Mutating a minibinder against a molybdopterin synthase subunit

The target is the molybdopterin synthase sulfur carrier subunit from Alphaproteobacteria.

Target sequence: MNLKYFAWIAEIIDKREESLEIPSGIETIGQLIDYLSSIDEAYKKAFEKRKSIKFAVNRVLVNENELISKADEVAFFPPMTGG

Starting binder sequence: SMFAVLEELMNTDDPDKLMELAEKLMKLLDPEKEKQRQAIEILVGFKGIAEELKKAKAAGDRKKYADRVEDVDLYKSVLKNLMKQIRAEIEANQ

Folding the sequences together gives this model.
Amino acid sequence: MNLKYFAWIAEIIDKREESLEIPSGIETIGQLIDYLSSIDEAYKKAFEKRKSIKFAVNRVLVNENELISKADEVAFFPPMTGG
Amino acid sequence: SMFAVLEELMNTDDPDKLMELAEKLMKLLDPEKEKQRQAIEILVGFKGIAEELKKAKAAGDRKKYADRVEDVDLYKSVLKNLMKQIRAEIEANQ
């Protein structure tokens, strides 16, 4: 799965993109965020206010309930840089 | 039209023009329509990214500038897809 982080999210995580093997049973963006937050403090910090983060699957704006697959590009970006 | 402003926004990389056109596009969108409200939210973030792009250029911070260019490209892609949906919605109501 190809993950991309933008603006202050990328700065907190200290990477702009990665290809990550996602455990089976993670089917939504919300579950993906939970998994990432569990494996590293940088992700946990970046996603503390996940209600304020926008998500795109293959460059289409979606919500946390969107189903994802291993071939998808999932992007995380804020609605504003200072808010 | 909002679509003409969008086209102009897609064809510039100048931070001042990006901020100006984003503001102009936001004024043309109807916040009472869900997808148009979402586009306004994207454009608010876009203006912030463009401001950071300008600051990075002035500071000579090549890495931060390159990173903000990638951020701009994402926001443009997401906005373009959203505006396509808005166009379809407007046409369906005519």

All structures here are predicted, and every binding outcome is computed from them rather than measured.

1. K64Y+E70H changes helix 4 of the starting binder, where Lys64 grazes target Glu11 and Glu70 forms a salt bridge with target Arg16. The variant is predicted to bind more loosely than the parent sequence, meaning the best design so far. Tyr64 finds no steady partner, and His70 only brushes target Lys4. Losing the negative charge beside target Arg16 is a plausible cause, although the two mutations are not separated.

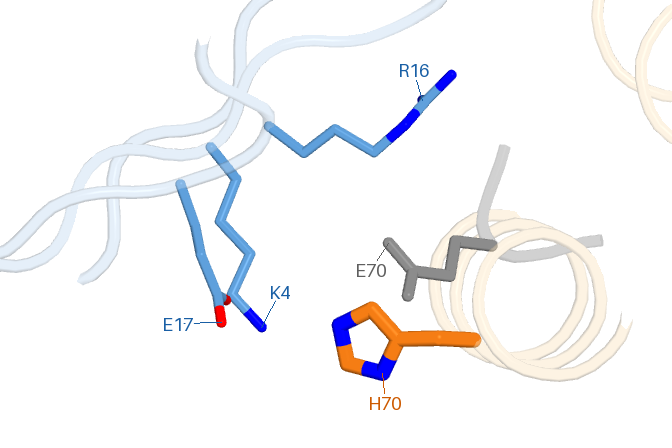
E70H is shown with target Lys4, Arg16 and Glu17, with the old side chain gray, the new one orange and target residues blue. Only one of the repeated predictions is pictured each time, with dashes for its possible hydrogen bonds; the text goes by what most predictions agree on, which may be fewer bonds.

2. S77Y+N81S alters two helix 4 partners of target Arg59: Ser77 packs against it and hydrogen-bonds to it, while Asn81 bonds to its backbone. In this binder, the pair is predicted to impair binding. Tyr77 keeps serine's contacts, but Ser81 loses the backbone bond, and binder Leu74 and Val78 stop packing against that arginine. Ser81 may be too short, or the bulky tyrosine may disturb its neighbors.

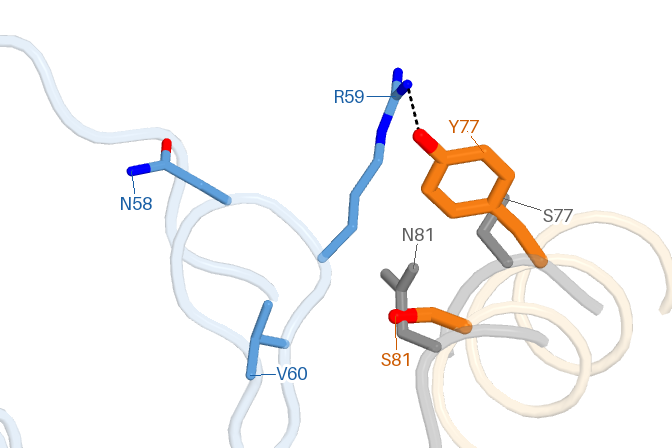
S77Y+N81S is shown with target Asn58, Arg59 and Val60.

3. E41I+G45M changes helix 3, where Glu41 forms a salt bridge with target Lys54 and Gly45 shares a backbone hydrogen bond with target Pro79. Against the target, the modelled variant performs worse than the parent sequence. Met45 lies against target Lys54, Phe77, Pro78 and Pro79, but both polar links are gone. The added packing apparently fails to repay their loss.

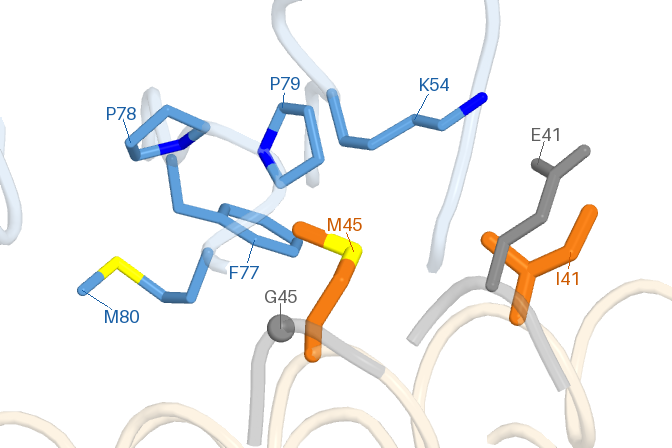
E41I+G45M is shown with target Lys54, Phe77, Pro78, Pro79 and Met80.

4. L74F+S77A replaces Leu74, which rests on target Phe6, Arg59, Ala75 and Phe77, and Ser77, which hydrogen-bonds to target Arg59. The variant is predicted to associate more readily and becomes the parent sequence. Phe74 keeps leucine's partners, while Ala77 hardly reaches the arginine. An aromatic ring may fill this largely hydrophobic patch better, and alanine favors a helix, so either could contribute.

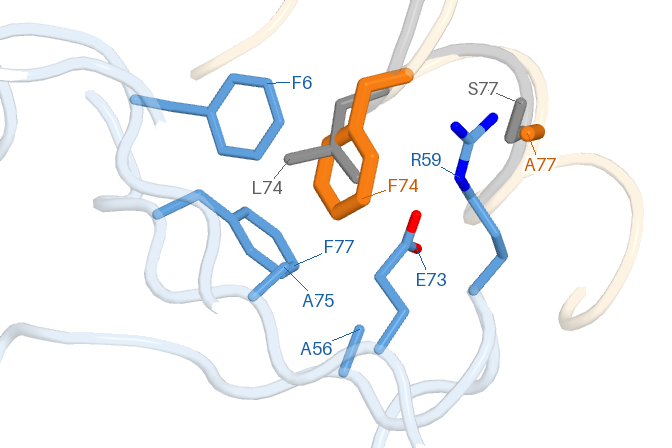
L74F+S77A is shown with target Phe6, Arg59, Ala75 and Phe77.

5. N11K changes a helix 1 asparagine that has no stable contact with the target. Predicted binding is essentially unchanged, so the parent sequence stays. Lys11 finds no partner either, which probably explains why the added charge matters little.

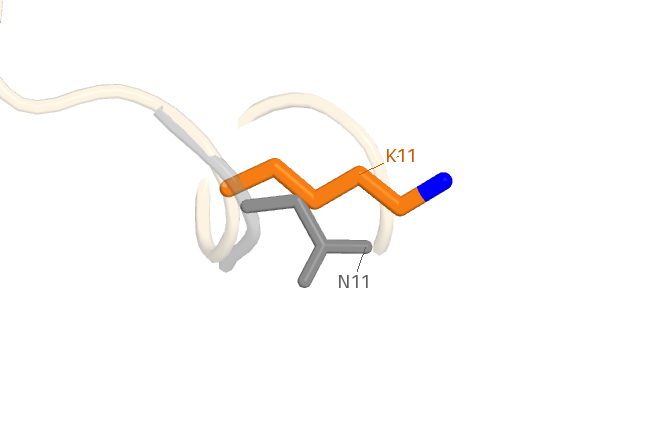
N11K is shown, with no target residue near enough to draw.

6. G45A+F74Y enlarges Gly45, now just grazing target Pro79 and Met80, and Phe74, seated on target Phe6, Arg59, Ala75 and Phe77. For binding, the pair is computed to be detrimental. Ala45 packs against target Pro79, and Tyr74 keeps the ring's contacts while adding a hydrogen bond to target Glu73. These gains do not explain the decline, though crowding or partial burial of the hydroxyl might.

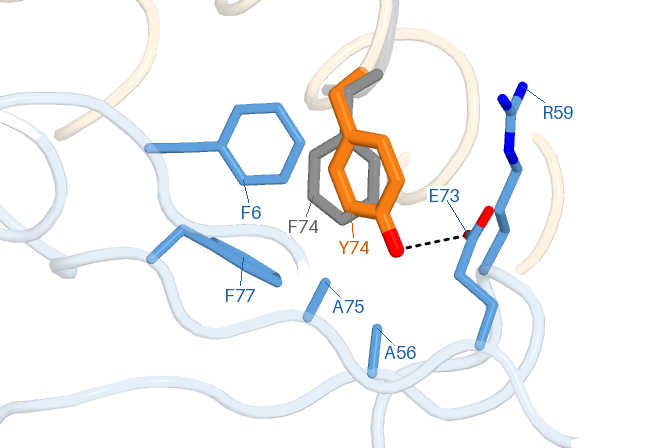
F74Y is shown with target Phe6, Arg59, Glu73, Ala75 and Phe77.

7. V44T+D67E+F74R changes Val44, which leans on target Met80, Asp67, which pairs with target Arg16, and Phe74 on the hydrophobic patch. The variant is expected to bind far more loosely than the parent sequence. It cannot be placed reliably on the target, so its contacts are unknown. A charged arginine on a nonpolar surface is a reasonable suspect, but any of the three mutations could contribute.

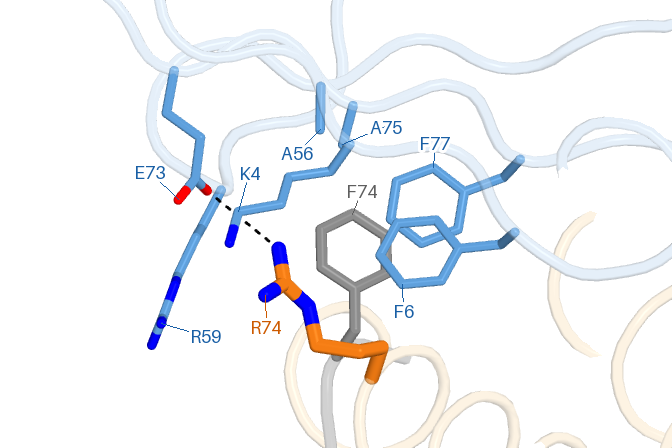
F74R is shown with target Phe6, Arg59, Glu73, Ala75 and Phe77.

8. F74E+N81D puts acids in place of Phe74, on the hydrophobic patch, and Asn81, bonded to the backbone of target Arg59. Together they are predicted to impair binding severely. Glu74 gains a salt bridge with target Arg59, but lies against target Phe6 and Phe77 and near the like charge of target Glu73. Asp81 loses the backbone bond. Charge burial, repulsion and the missing bond probably outweigh the new ion pair.

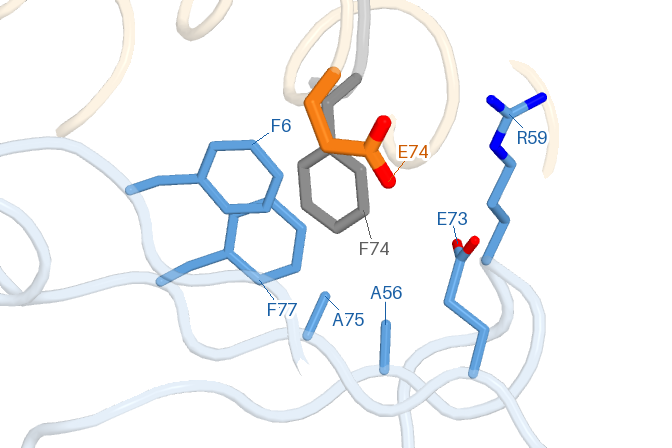
F74E is shown with target Phe6, Arg59, Glu73 and Phe77.

9. Q38N shortens a helix 3 glutamine that rests against target Leu61. The variant performs better against the target in the prediction, and the mutation is carried forward. Asn38 keeps the leucine contact and adds a hydrogen bond to target Lys54. With one methylene fewer, the amide seems better placed to meet the lysine.

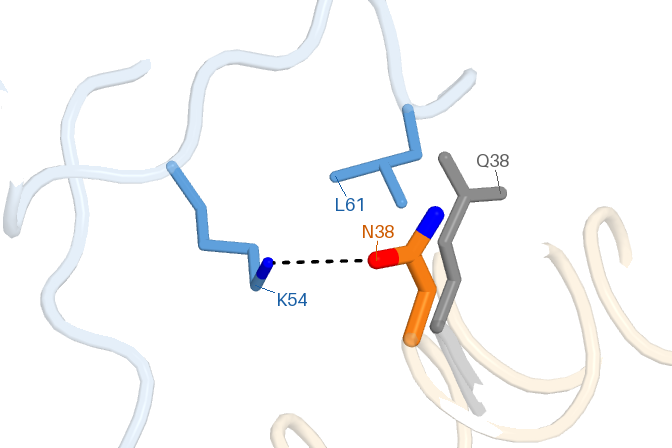
Q38N is shown with target Lys54 and Leu61.

10. F74Y, now alone, adds a hydroxyl to the ring lying on target Phe6, Arg59, Ala75 and Phe77. The variant is predicted to associate less readily than the parent sequence. Tyr74 retains those partners, reaches target Lys4 and hydrogen-bonds to target Glu73. Here the decline belongs to tyrosine, despite its extra contacts. Stripping water from the hydroxyl and the glutamate may cost more than their bond returns.

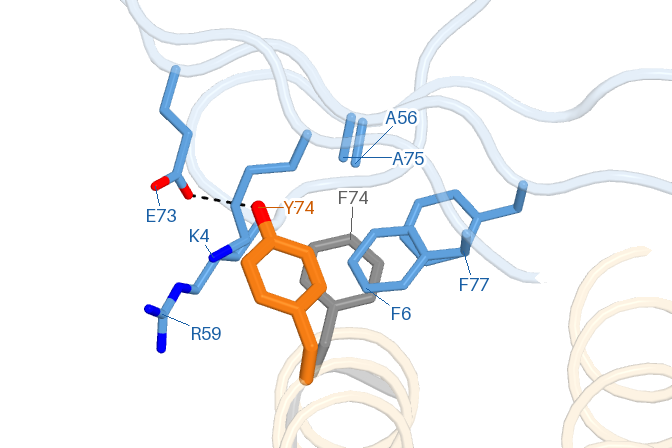
F74Y is shown with target Lys4, Phe6, Arg59, Glu73 and Phe77.

11. E52D+L82M changes Glu52 in helix 3, which has no steady target partner, and Leu82 in helix 4, which skims target Leu61. Binding-wise, the variant is modelled as impaired. Asp52 remains out of contact and Met82 settles against target Leu61, while binder Asn38 loses its bond to target Lys54. Since Asn38 touches the same leucine, the methionine may be nudging it out of place.

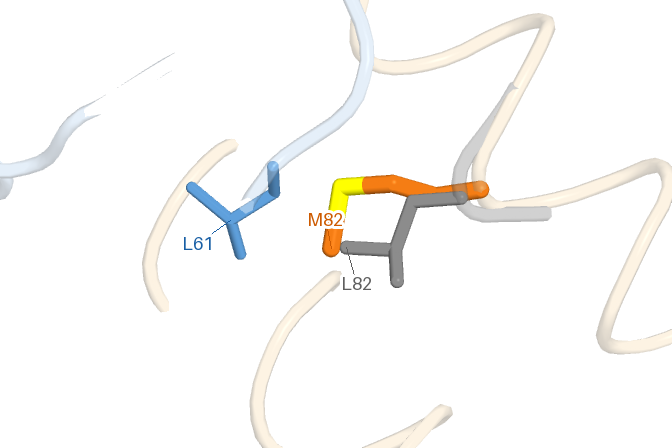
L82M is shown with target Leu61.

12. E52M+D67Q replaces the noncontacting Glu52 along with Asp67, which holds target Arg16 through packing, a backbone hydrogen bond and a salt bridge. The pair is predicted to be neutral for binding and is not kept. Met52 makes no steady contact, and Gln67 preserves everything but the salt bridge. That charge appears dispensable, perhaps because binder Glu70 and Asp71 still pair with the arginine.

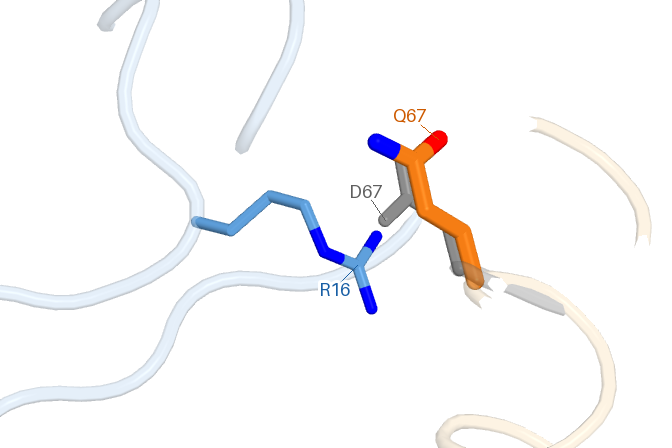
D67Q is shown with target Arg16.

13. N81D+Q85E turns two helix 4 amides into acids: Asn81, bonded to the backbone of target Arg59, and Gln85, lightly touching target Val60. Computed binding is looser than for the parent sequence. Both new residues only graze the target, and the backbone bond disappears. Asparagine can donate a hydrogen bond to a backbone carbonyl, whereas charged aspartate cannot, which may account for the loss.

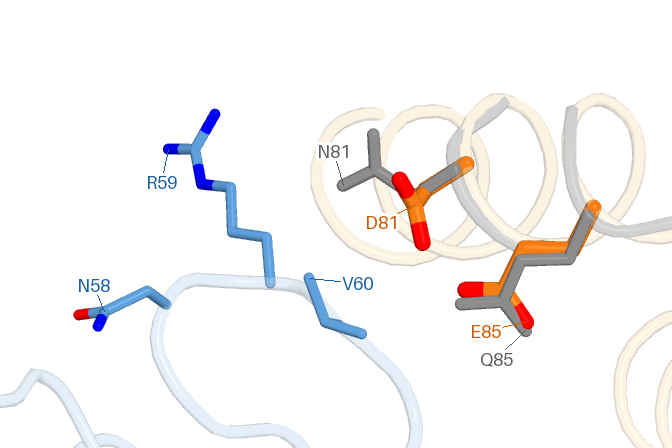
N81D+Q85E is shown with target Asn58, Arg59 and Val60.

14. K33M+V44G changes Lys33, a loop residue without a stable target contact, and Val44, which packs against target Met80. When introduced into this binder, the pair is predicted to improve binding, and both mutations are kept. Met33 has no steady partner, and Gly44 retains only a glancing contact with target Met80. The contacts do not explain the gain, and neither mutation is tested alone.

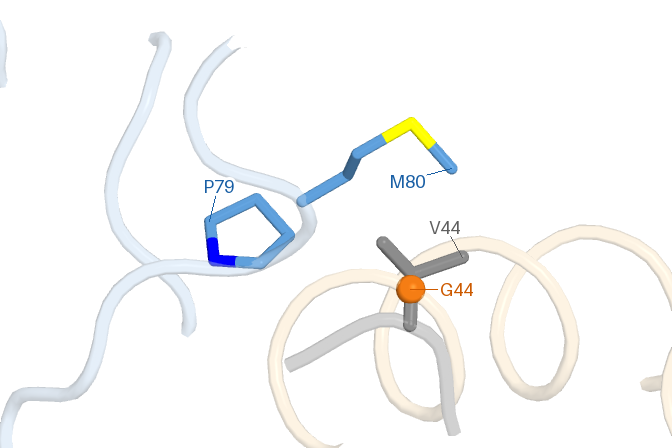
V44G is shown with target Pro79 and Met80.

15. N11K+K17R+L18Q alters residues in helices 1 and 2, none in steady contact with the target. The modelled variant performs better against the target and becomes the parent sequence. The new side chains also stay off the interface, and binder Phe74 stops packing against target Arg59, so any benefit is presumably indirect. N11K alone is neutral in trial 5, which hints at a role for the other two mutations or for the combination.

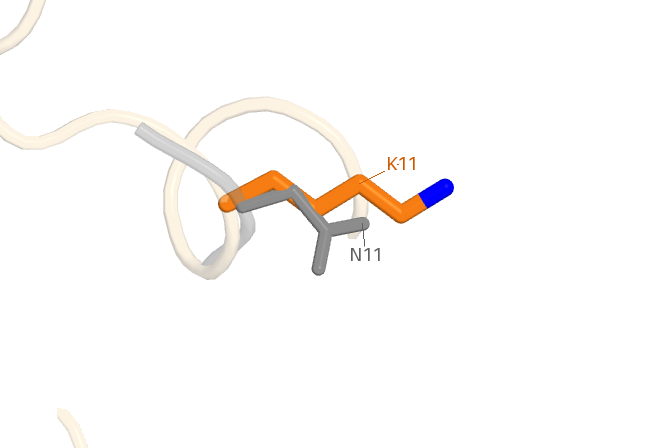
N11K is shown, with no target residue within drawing distance.

16. D67L+F74M replaces Asp67, a partner of target Arg16, and Phe74, now resting on target Phe6, Ala75 and Phe77. The variant is expected to associate far less readily. Met74 touches the same residues, while Leu67 keeps its packing but loses both the salt bridge and the backbone bond. Binder Asn38 also releases target Lys54. Given that Gln67 is tolerated, the lost hydrogen bonds or the missing ring seem likelier causes than the lost charge.

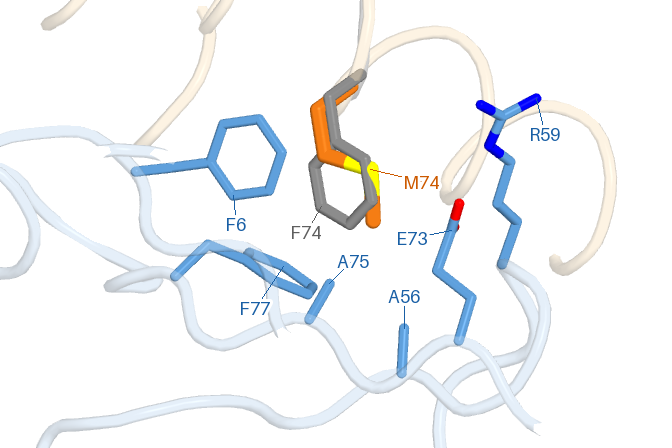
F74M is shown with target Phe6, Ala75 and Phe77.

17. R68K+E70M changes Arg68, which forms a salt bridge with target Glu11 while lying near the like-charged target Arg16, and Glu70, which pairs with that arginine. Predicted binding is impaired. Lys68 has no steady partner, Met70 scarcely meets target Arg16, and binder Asp71 loses its bond to the backbone of target Ala7. The pair seems to disrupt a connected polar network, even though lysine preserves the positive charge.

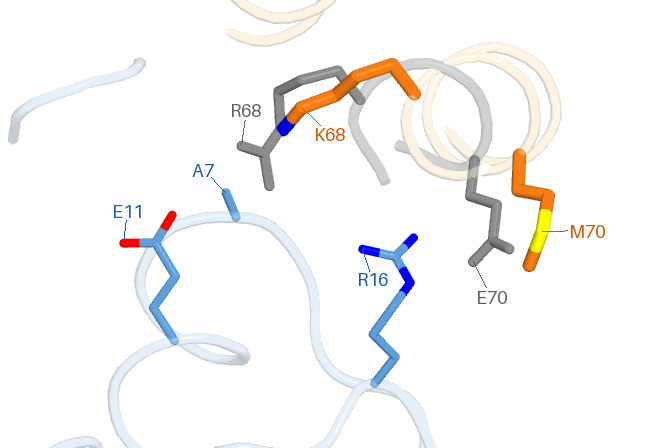
R68K+E70M is shown with target Ala7, Glu11 and Arg16.

18. R68Y+A77G replaces Arg68, the partner of target Glu11, and Ala77, which brushes target Arg59. For binding, the combination is computed to be detrimental. Tyr68 makes no stable contact, and binder Asp71 again loses its bond to target Ala7, although binder Asp73 gains a salt bridge with target Arg59. The repeated loss suggests that Arg68 helps position Asp71. Gly77, still in marginal contact, may also destabilize the helix.

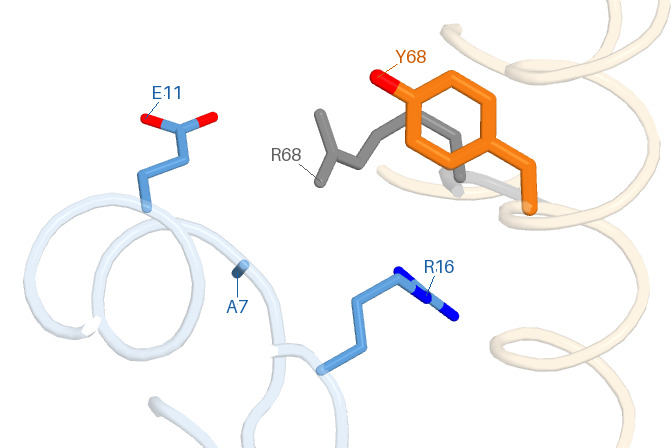
R68Y is shown with target Ala7, Glu11 and Arg16.

19. F74L+A77E restores leucine in place of Phe74, on target Phe6, Ala75 and Phe77, and replaces Ala77 at the edge of target Arg59. The variant is predicted to bind more loosely than the parent sequence. Glu77 forms a salt bridge with that arginine, and Leu74 also touches it but gives up target Ala75. An ion pair may not compensate for poorer filling of the hydrophobic patch.

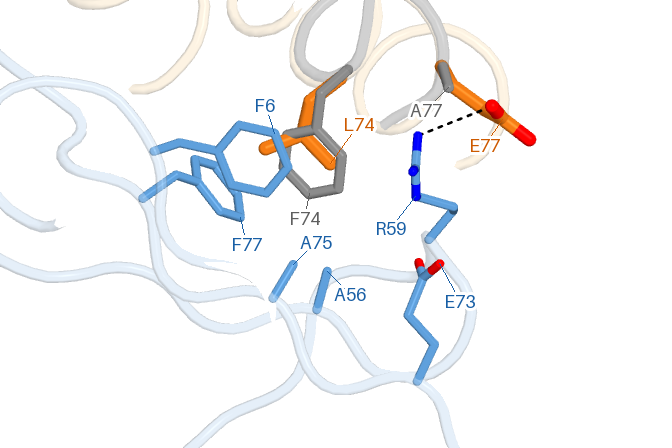
F74L+A77E is shown with target Phe6, Arg59, Ala75 and Phe77.

The best design is the one from trial 15, carrying N11K+K17R+L18Q+K33M+Q38N+V44G+L74F+S77A. Its interface is modelled with confidence, and it is predicted to bind far better than the starting binder.

Final binder sequence: SMFAVLEELMKTDDPDRQMELAEKLMKLLDPEMEKQRNAIEILGGFKGIAEELKKAKAAGDRKKYADRVEDVDFYKAVLKNLMKQIRAEIEANQ

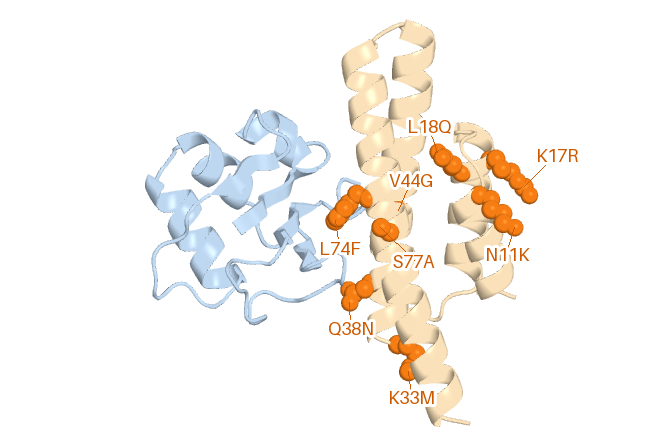
The final complex is shown with the target pale blue, the binder pale orange and side chains that differ from the start as orange spheres.

The predictions favor a binder whose helices 3 and 4 present a hydrophobic center bordered by well-placed polar groups. Binder Phe74 covers target Phe6, Ala75 and Phe77, with binder Ile42, Tyr75 and Val78 also meeting target Phe77. Phenylalanine is the favored choice at position 74: tyrosine fares worse alone, while leucine, methionine, glutamate and arginine fare worse alongside other mutations.

Around that center, the predictions favor binder Asn38 and Glu41 facing target Lys54, and binder Asn81 at the backbone of target Arg59. They also favor binder Arg68 beside target Glu11, and acids at binder positions 70 and 71 beside target Arg16. Binder position 67 appears to accept aspartate or glutamine, both of which keep the backbone bond. Small residues suit binder positions 44, 45 and 77 (glycine, glycine and alanine), although that evidence comes only from combined mutations.

The predictions disfavor polar or charged groups on the hydrophobic patch, and trading the surrounding hydrogen bonds for extra packing.